Client: What is the starting design, and how does it sit on its target?

Consultant: It is a 71-residue minibinder against a thioesterase domain-containing protein from Aquisalinus.

Target: MSDTPAQPDDQKLEIGDDLPDFILPMMEASRQFIQNEHNLFARLKTFRPTRIMRGQADFSITVPADFSAAPADSGGQVIHGGIFTILLDTILAYTVWTRLDRFMPIATINLKTDYLGHAEPEQAIKVMAQCEGIADDVAFCSGKAVCAGTGDVIALAEGTFMVGTKGRSSASRL

Starting design: SEERKEMVRREAKEFLKMMREALDIVERHIASGSFTAESLANNPELRYAYFLLRSVDNLGFFFSESILDYL

Predicted starting complex, target first:
């Protein structure tokens, strides 16, 4: 048996003391409920939470070359920017849930993503996100994706989310 | 610890039950042809079930690994 501490960051998950009680059971239930054969991100080499706290969620991610935007002839391969939009939308939503006392449906109102750099295939990426606050059933969130080795910023995101169904009041109010 | 893992498993069963009930509601409306924008606007039960399922789909889309492996 091996006792080598070779991968502390890959194996470690920091769970905040003030994390709402429903988060871990909900994460496990959602995984069991979703049939994952066609889950795009199940094919990531690494996709692991590293910190989950009230109002904050951090992930470590590695994206294989299959997701390159790649022209063949013009130098190195780069990961398609759309991957980061999808990653940030989902991780920002998690930060909203970590601020709620109970599970409630949420929906993205808007998401702005600034693509400021490139990620290469197989490069370790950190995504760090936070929910700044919730006012009148609208959650305000921000986050970023960086190259883990250099700290270079790949993308920035800001987003707002509707909490519950209140603000999505029906078409009956047309 | 096994005690913490068992608590998470137990509470996850309650969420799974809620998710399955929501799916049943939405599927019945699809089968009857009543899953429409008008129905979503006018039926709070259907609307809640639909958005619950959308939220769950996004959550499970990323987490193919069991959180229990990190406890």
């Amino acid at each position: 048996m091996s006792d080598t501490p070779a991968q502390p960051d890959d194996q470690k998950l920091e769970i905040g003391d003030d994390l709402p009680d429903f988060i871990l059971p909900m994460m496990e239930a959602s995984r069991q409920f979703i049939q994952n054969e066609h889950n795009l991100f199940a094919r990531l080499k690494t996709f692991r939470p590293t910190r989950i706290m009230r109002g904050q969620a951090d992930f470590s991610i590695t994206v294989p070359a299959d997701f390159s935007a790649a022209p063949a002839d013009s130098g190195g391969q780069v990961i398609h920017g759309g991957i980061f939009t999808i990653l940030l939308d989902t991780i920002l939503a998690y930060t909203v849930w970590t601020r709620l006392d109970r599970f409630m449906p949420i929906a993205t109102i808007n998401l702005k993503t600034d693509y400021l750099g490139h990620a290469e295939p197989e490069q370790a990426i950190k995504v760090m996100a936070q929910c700044e606050g919730i006012a009148d059933d609208v959650a305000f969130c921000s986050g970023k994706a960086v190259c883990a080795g250099t700290g270079d910023v790949i993308a920035l995101a800001e987003g707002t989310f509707m909490v519950g169904t209140k603000g999505r009041s029906s078409a009956s109010r047309l | 610890s096994e005690e913490r893992k068992e608590m998470v498993r137990r509470e996850a069963k309650e969420f799974l039950k809620m998710m399955r009930e929501a799916l049943d509601i939405v599927e019945r409306h699809i089968a009857s042809g009543s899953f429409t924008a008008e129905s979503l606007a006018n039926n709070p039960e259907l609307r809640y079930a639909y958005f619950l399922l959308r939220s769950v789909d996004n959550l499970g889309f990323f987490f193919s690994e069991s959180i229990l492996d990190y406890l």

The binder's first helix lies along target P25, A29 and F33, its third meets W97, F103 and P105, and its tail loop reaches E28 and R48. All structures and binding effects here are computed, not measured, and may be mistaken.

Client: In the first trial, does M19->F + F63->P make a stronger or weaker binder?

Consultant: Stronger, by prediction, so it becomes the parent, the design to beat. Binder F19 keeps methionine's contacts with target A29, S30 and F33, now through an aromatic ring. Loop position 63 leaves target M27, F59 and Y94 for P49. Either substitution could be responsible.

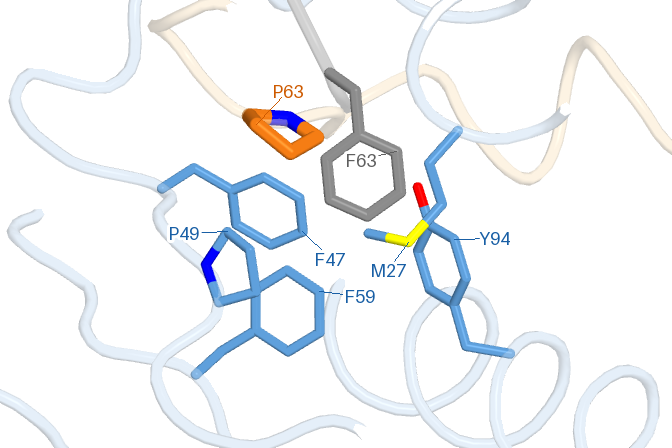
Binder F63->P near target M27, P49, F59 and Y94, with the old side chain gray, the new orange and target residues blue. The close-ups each come from a single predicted structure, whose polar contacts are dashed; a bond that most other predictions lack is treated as absent in the text.

Client: Is D57->S + F62->A + P63->I expected to keep, gain or lose binding?

Consultant: Likely to lose a great deal, with no reliable pose. In the parent, F62 touches target M27, S30, R31 and Y94, P63 touches P49, and D57 has no lasting partner. Changing two adjacent loop residues may unsettle the tail.

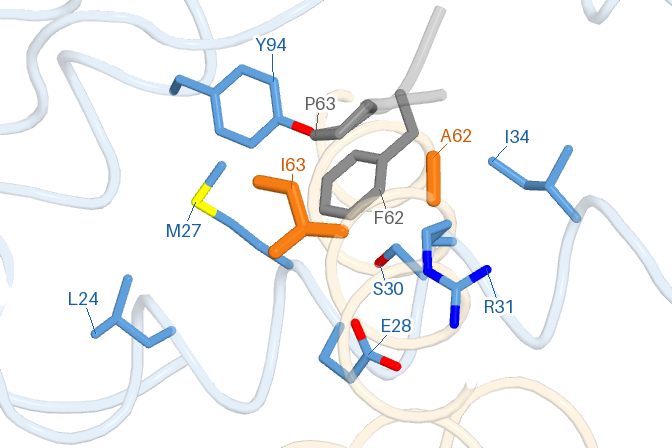
Binder F62->A + P63->I laid onto the parent's pose, near target M27, S30, R31 and Y94.

Client: Is M18->Y + Y48->I beneficial, detrimental or neutral?

Consultant: Detrimental, as modelled. Binder position 18 still meets target F103, but the shorter isoleucine in the third helix gives up tyrosine's contacts with target P105, S170 and A171, a plausible cost.

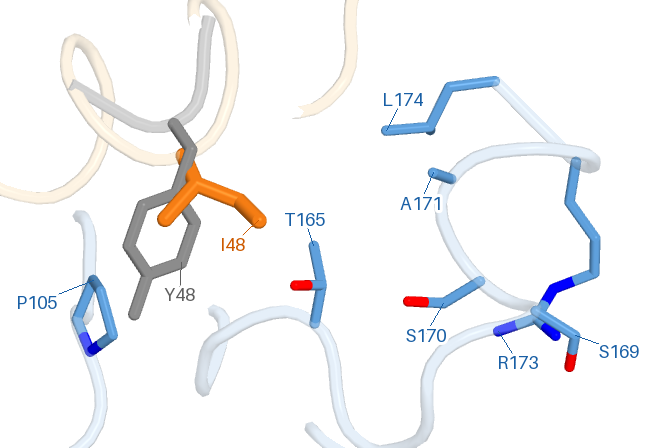
Binder Y48->I near target P105, S170 and A171.

Client: Is L23->K + F51->Y + D57->L an improvement or a regression?

Consultant: A predicted improvement, and the new parent. Binder K23 keeps target F33 and adds a salt bridge to E37. L57 packs against both, where aspartate had no steady contact and may have been repelled by E37. Binder position 51 keeps target P105 but loses I106 and A107. The individual contributions are unresolved.

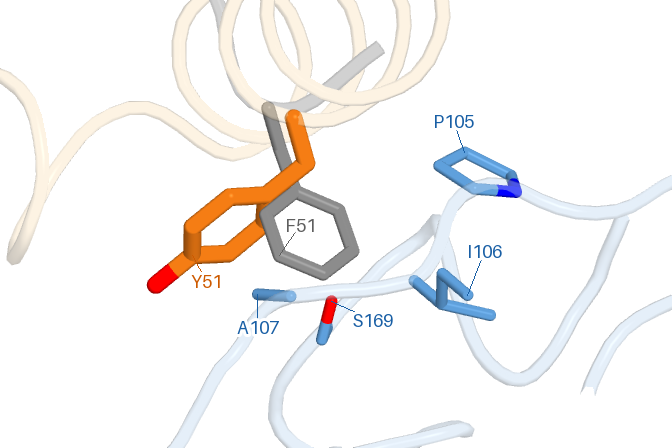
Binder F51->Y near target P105, I106 and A107.

Client: Would Y48->L + L52->I + R54->L + L71->F loosen the hold?

Consultant: No, the predicted hold is about the same, and the parent stays. Binder L48 and I52 preserve hydrophobic contact with target P105 and F103, while position 54 remains unengaged. Terminal F71 settles against target I15 and L24, which leucine only grazed, without evident benefit.

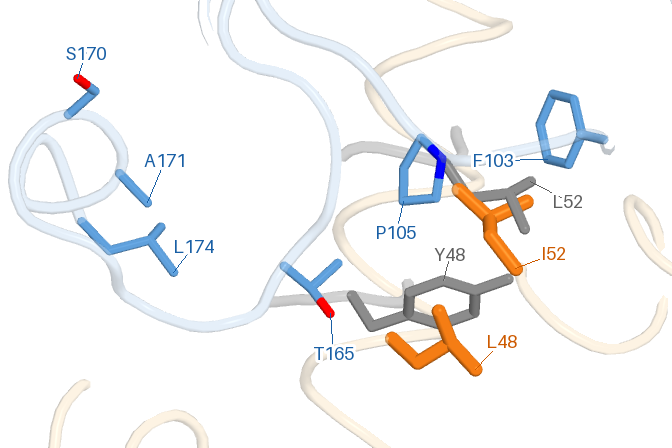
Binder Y48->L + L52->I near target F103 and P105.

Client: Stronger or weaker with E11->D + F15->Y + R20->K + S66->F?

Consultant: Much weaker in the prediction, with no dependable placement. The parent's E11 touches target P25, its R20 touches F33, and its F15 nestles among F22, P25, M26 and F103. A hydroxyl may suit that greasy patch poorly, and phenylalanine cannot make binder S66's hydrogen bond to target E28.

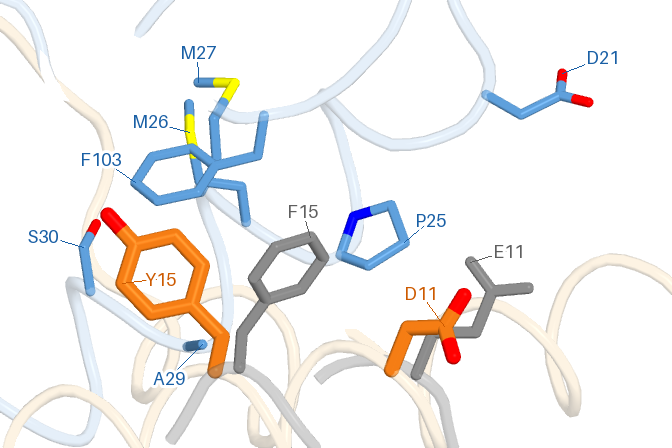
Binder E11->D + F15->Y laid onto the parent's pose, near target P25, M26 and F103.

Client: Should K13->E + L59->M keep, gain or lose binding?

Consultant: Likely to keep it, so the parent stands. Binder position 13 has no steady target contact with either charge. In the loop, flexible M59 adds target M26, S30 and Y94 to leucine's W97, yet the wider contact brings no net advantage.

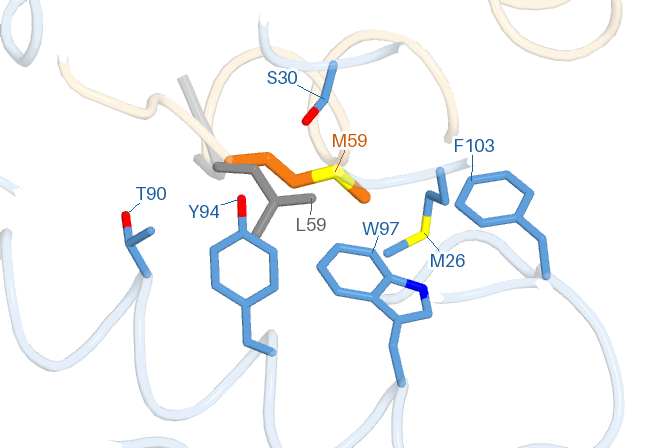
Binder L59->M near target M26, S30, Y94 and W97.

Client: Which label fits S64->T + I67->E: beneficial, detrimental or neutral?

Consultant: Strongly detrimental, by prediction, and the pose shifts. Binder S64 only brushed the target, but I67 packed against target L13, L24, M27 and E28. Glutamate loses all of that, along with a backbone hydrogen bond to E28. A negative charge probably fits badly on this mostly oily patch beside an acid.

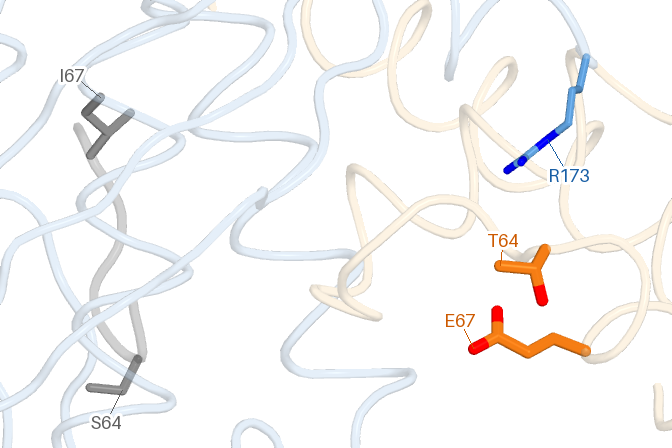
Binder S64->T + I67->E, with the old binder laid onto the new pose and target R173 drawn.

Client: Does F15->W + R54->E + F62->M + L71->P improve on the parent or regress?

Consultant: It is predicted to regress. Binder W15 keeps phenylalanine's partners, but neighboring M18 and F19 lose target F103, perhaps crowded by the larger ring. Binder position 62 trades target Y94 for I34, while 54 and 71 contribute little contact before or after.

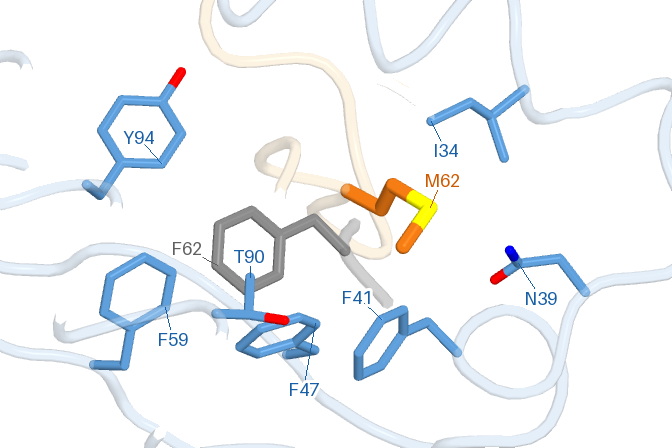
Binder F62->M near target I34 and Y94.

Client: Would you expect E27->D + L59->M + F62->A + S64->G to loosen the hold?

Consultant: No, it tightens the modelled hold and becomes the parent. Binder M59 again spreads across target M26, S30, Y94 and W97. A62 leaves target Y94 for L44, T46 and F47, and binder F61 gains S30 and R31. Neither D27 nor G64 has a steady contact. Smaller residues may let the loop reseat, although A62 also appeared in a much weaker variant, so context seems to matter.

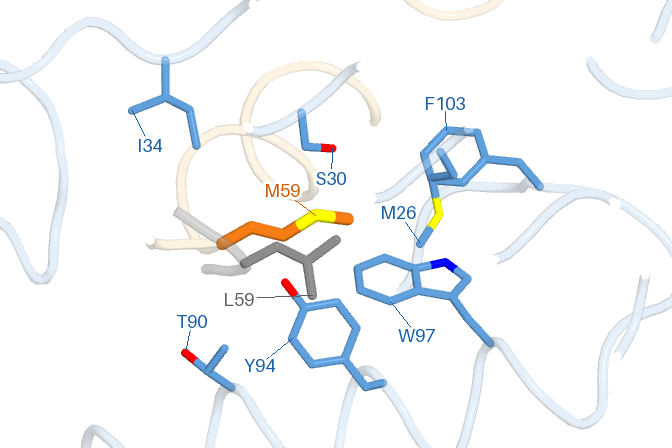
Binder L59->M near target M26, S30, Y94 and W97.

Client: Does R4->Q + R20->H + Y48->R + P63->L bind more strongly or more weakly?

Consultant: Far more weakly, the predictions say. Binder H20 retains target F33, but Q4 loses I15, charged R48 loses P105, and L63 gives up proline's contact with A42, only skimming F47. These scattered losses may add up.

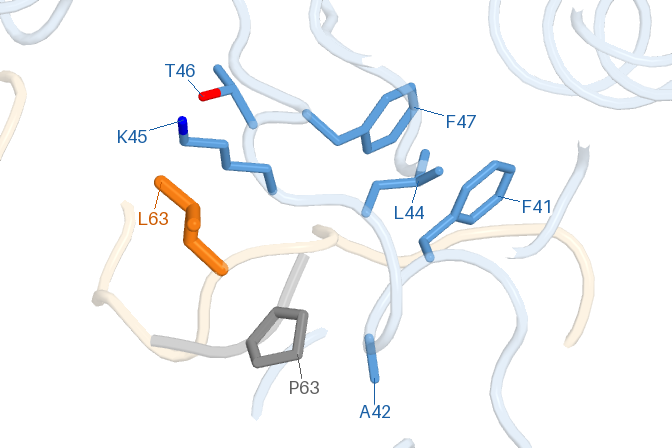
Binder P63->L near target A42 and F47.

Client: Is F15->M + G60->L + P63->F likely to keep, gain or lose binding?

Consultant: Likely to lose heavily, in a shifted pose. Binder M15 keeps the same partners, and F63 leaves target A42 for M27, P49, F59 and Y94. Position 60 makes only glancing contacts either way, but binder M59 and F61 both lose target S30. Replacing glycine and proline plausibly reshapes the loop.

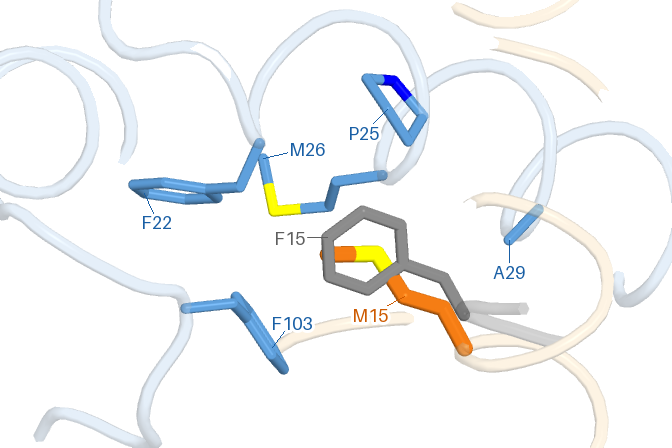
Binder F15->M near target F22, P25, M26 and F103.

Client: Beneficial, detrimental or neutral for R4->G + L16->K?

Consultant: Detrimental, as computed. In the first helix, G4 loses target I15, and glycine generally weakens helices. Binder K16 gains target A29 and a hydrogen bond to Q32 but abandons F33, possibly a poor exchange for hydrophobic packing.

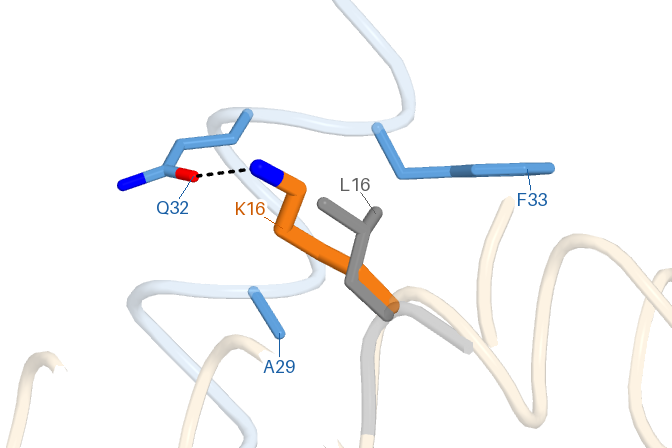
Binder L16->K near target A29, Q32 and F33.

Client: Is Y48->I + L52->E + E65->R + L68->T a step up or down from the parent?

Consultant: A large predicted step down, and the binder moves. Its I48 only grazes target P105, and E52 sets a charge against hydrophobic F103, probably unfavorably. In the tail, position 65 trades a hydrogen bond to target F47's backbone for one to R31, and T68 loses E28.

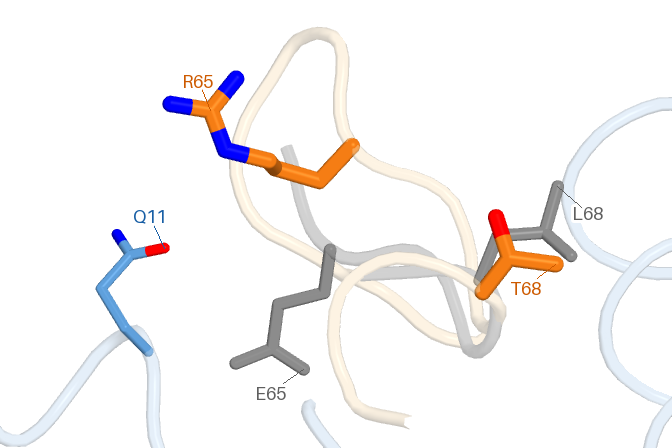
Binder E65->R + L68->T, with the old binder laid onto the new pose and target Q11 drawn.

Client: Would V8->Q + R20->K loosen the hold?

Consultant: Yes, it is expected to loosen. Binder K20 still touches target F33. V8 covered target L24, P25 and E28, whereas polar Q8 keeps only P25, making it the likelier cause.

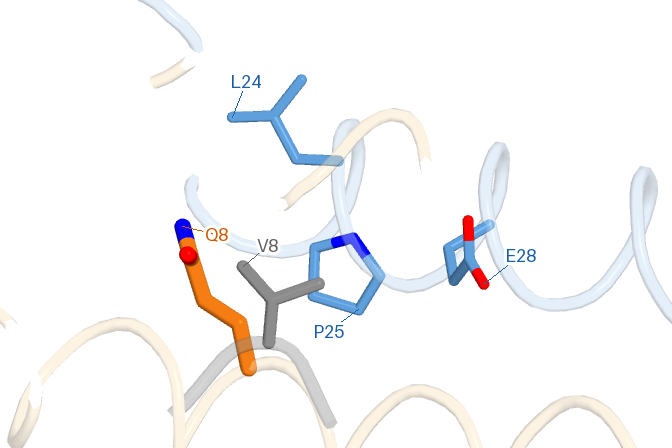
Binder V8->Q near target L24, P25 and E28.

Client: Which design comes out best?

Consultant: The one carrying M19->F + L23->K + E27->D + F51->Y + D57->L + L59->M + F62->A + F63->P + S64->G. It is predicted to bind far better than the start, with a confidently modelled interface.

Final design: SEERKEMVRREAKEFLKMFREAKDIVDRHIASGSFTAESLANNPELRYAYYLLRSVLNMGFAPGESILDYL

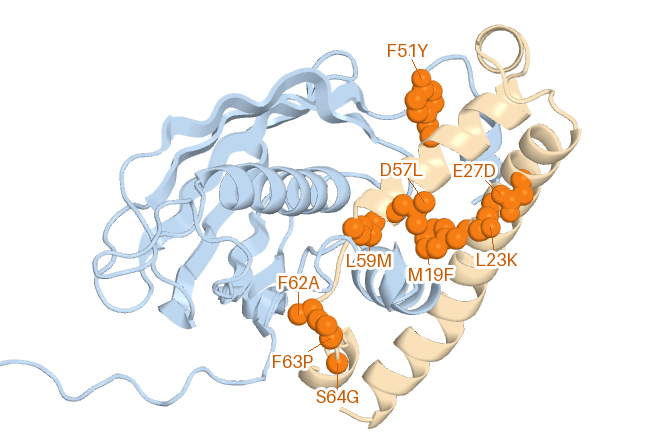
The final complex, with the target pale blue, the binder pale orange and side chains that differ from the start as orange spheres.

Client: What does this target want from a binder?

Consultant: The predictions favor broad hydrophobic coverage, though every trial combines substitutions, so single-position preferences are inferences. In the binder's first helix, they favor compact V8 against target L24 and P25, F15 against F22 and M26, and L16 and F19 against F33. In the third, they favor tyrosine or leucine at 48 on target P105, leucine or isoleucine at 52 on F103, and L57 on F33.

The binder's loop fares best with hydrophobic 59 against target W97, small residues at 60, 62 and 64, and proline at 63. Its S66 supplies a hydrogen bond to target E28, and I67 covers L13, L24 and M27.

The predictions argue against polar or charged replacements at binder 8, 16, 52 and 67, isoleucine or arginine at 48, larger rings at 15, and bulky replacements for G60 or P63.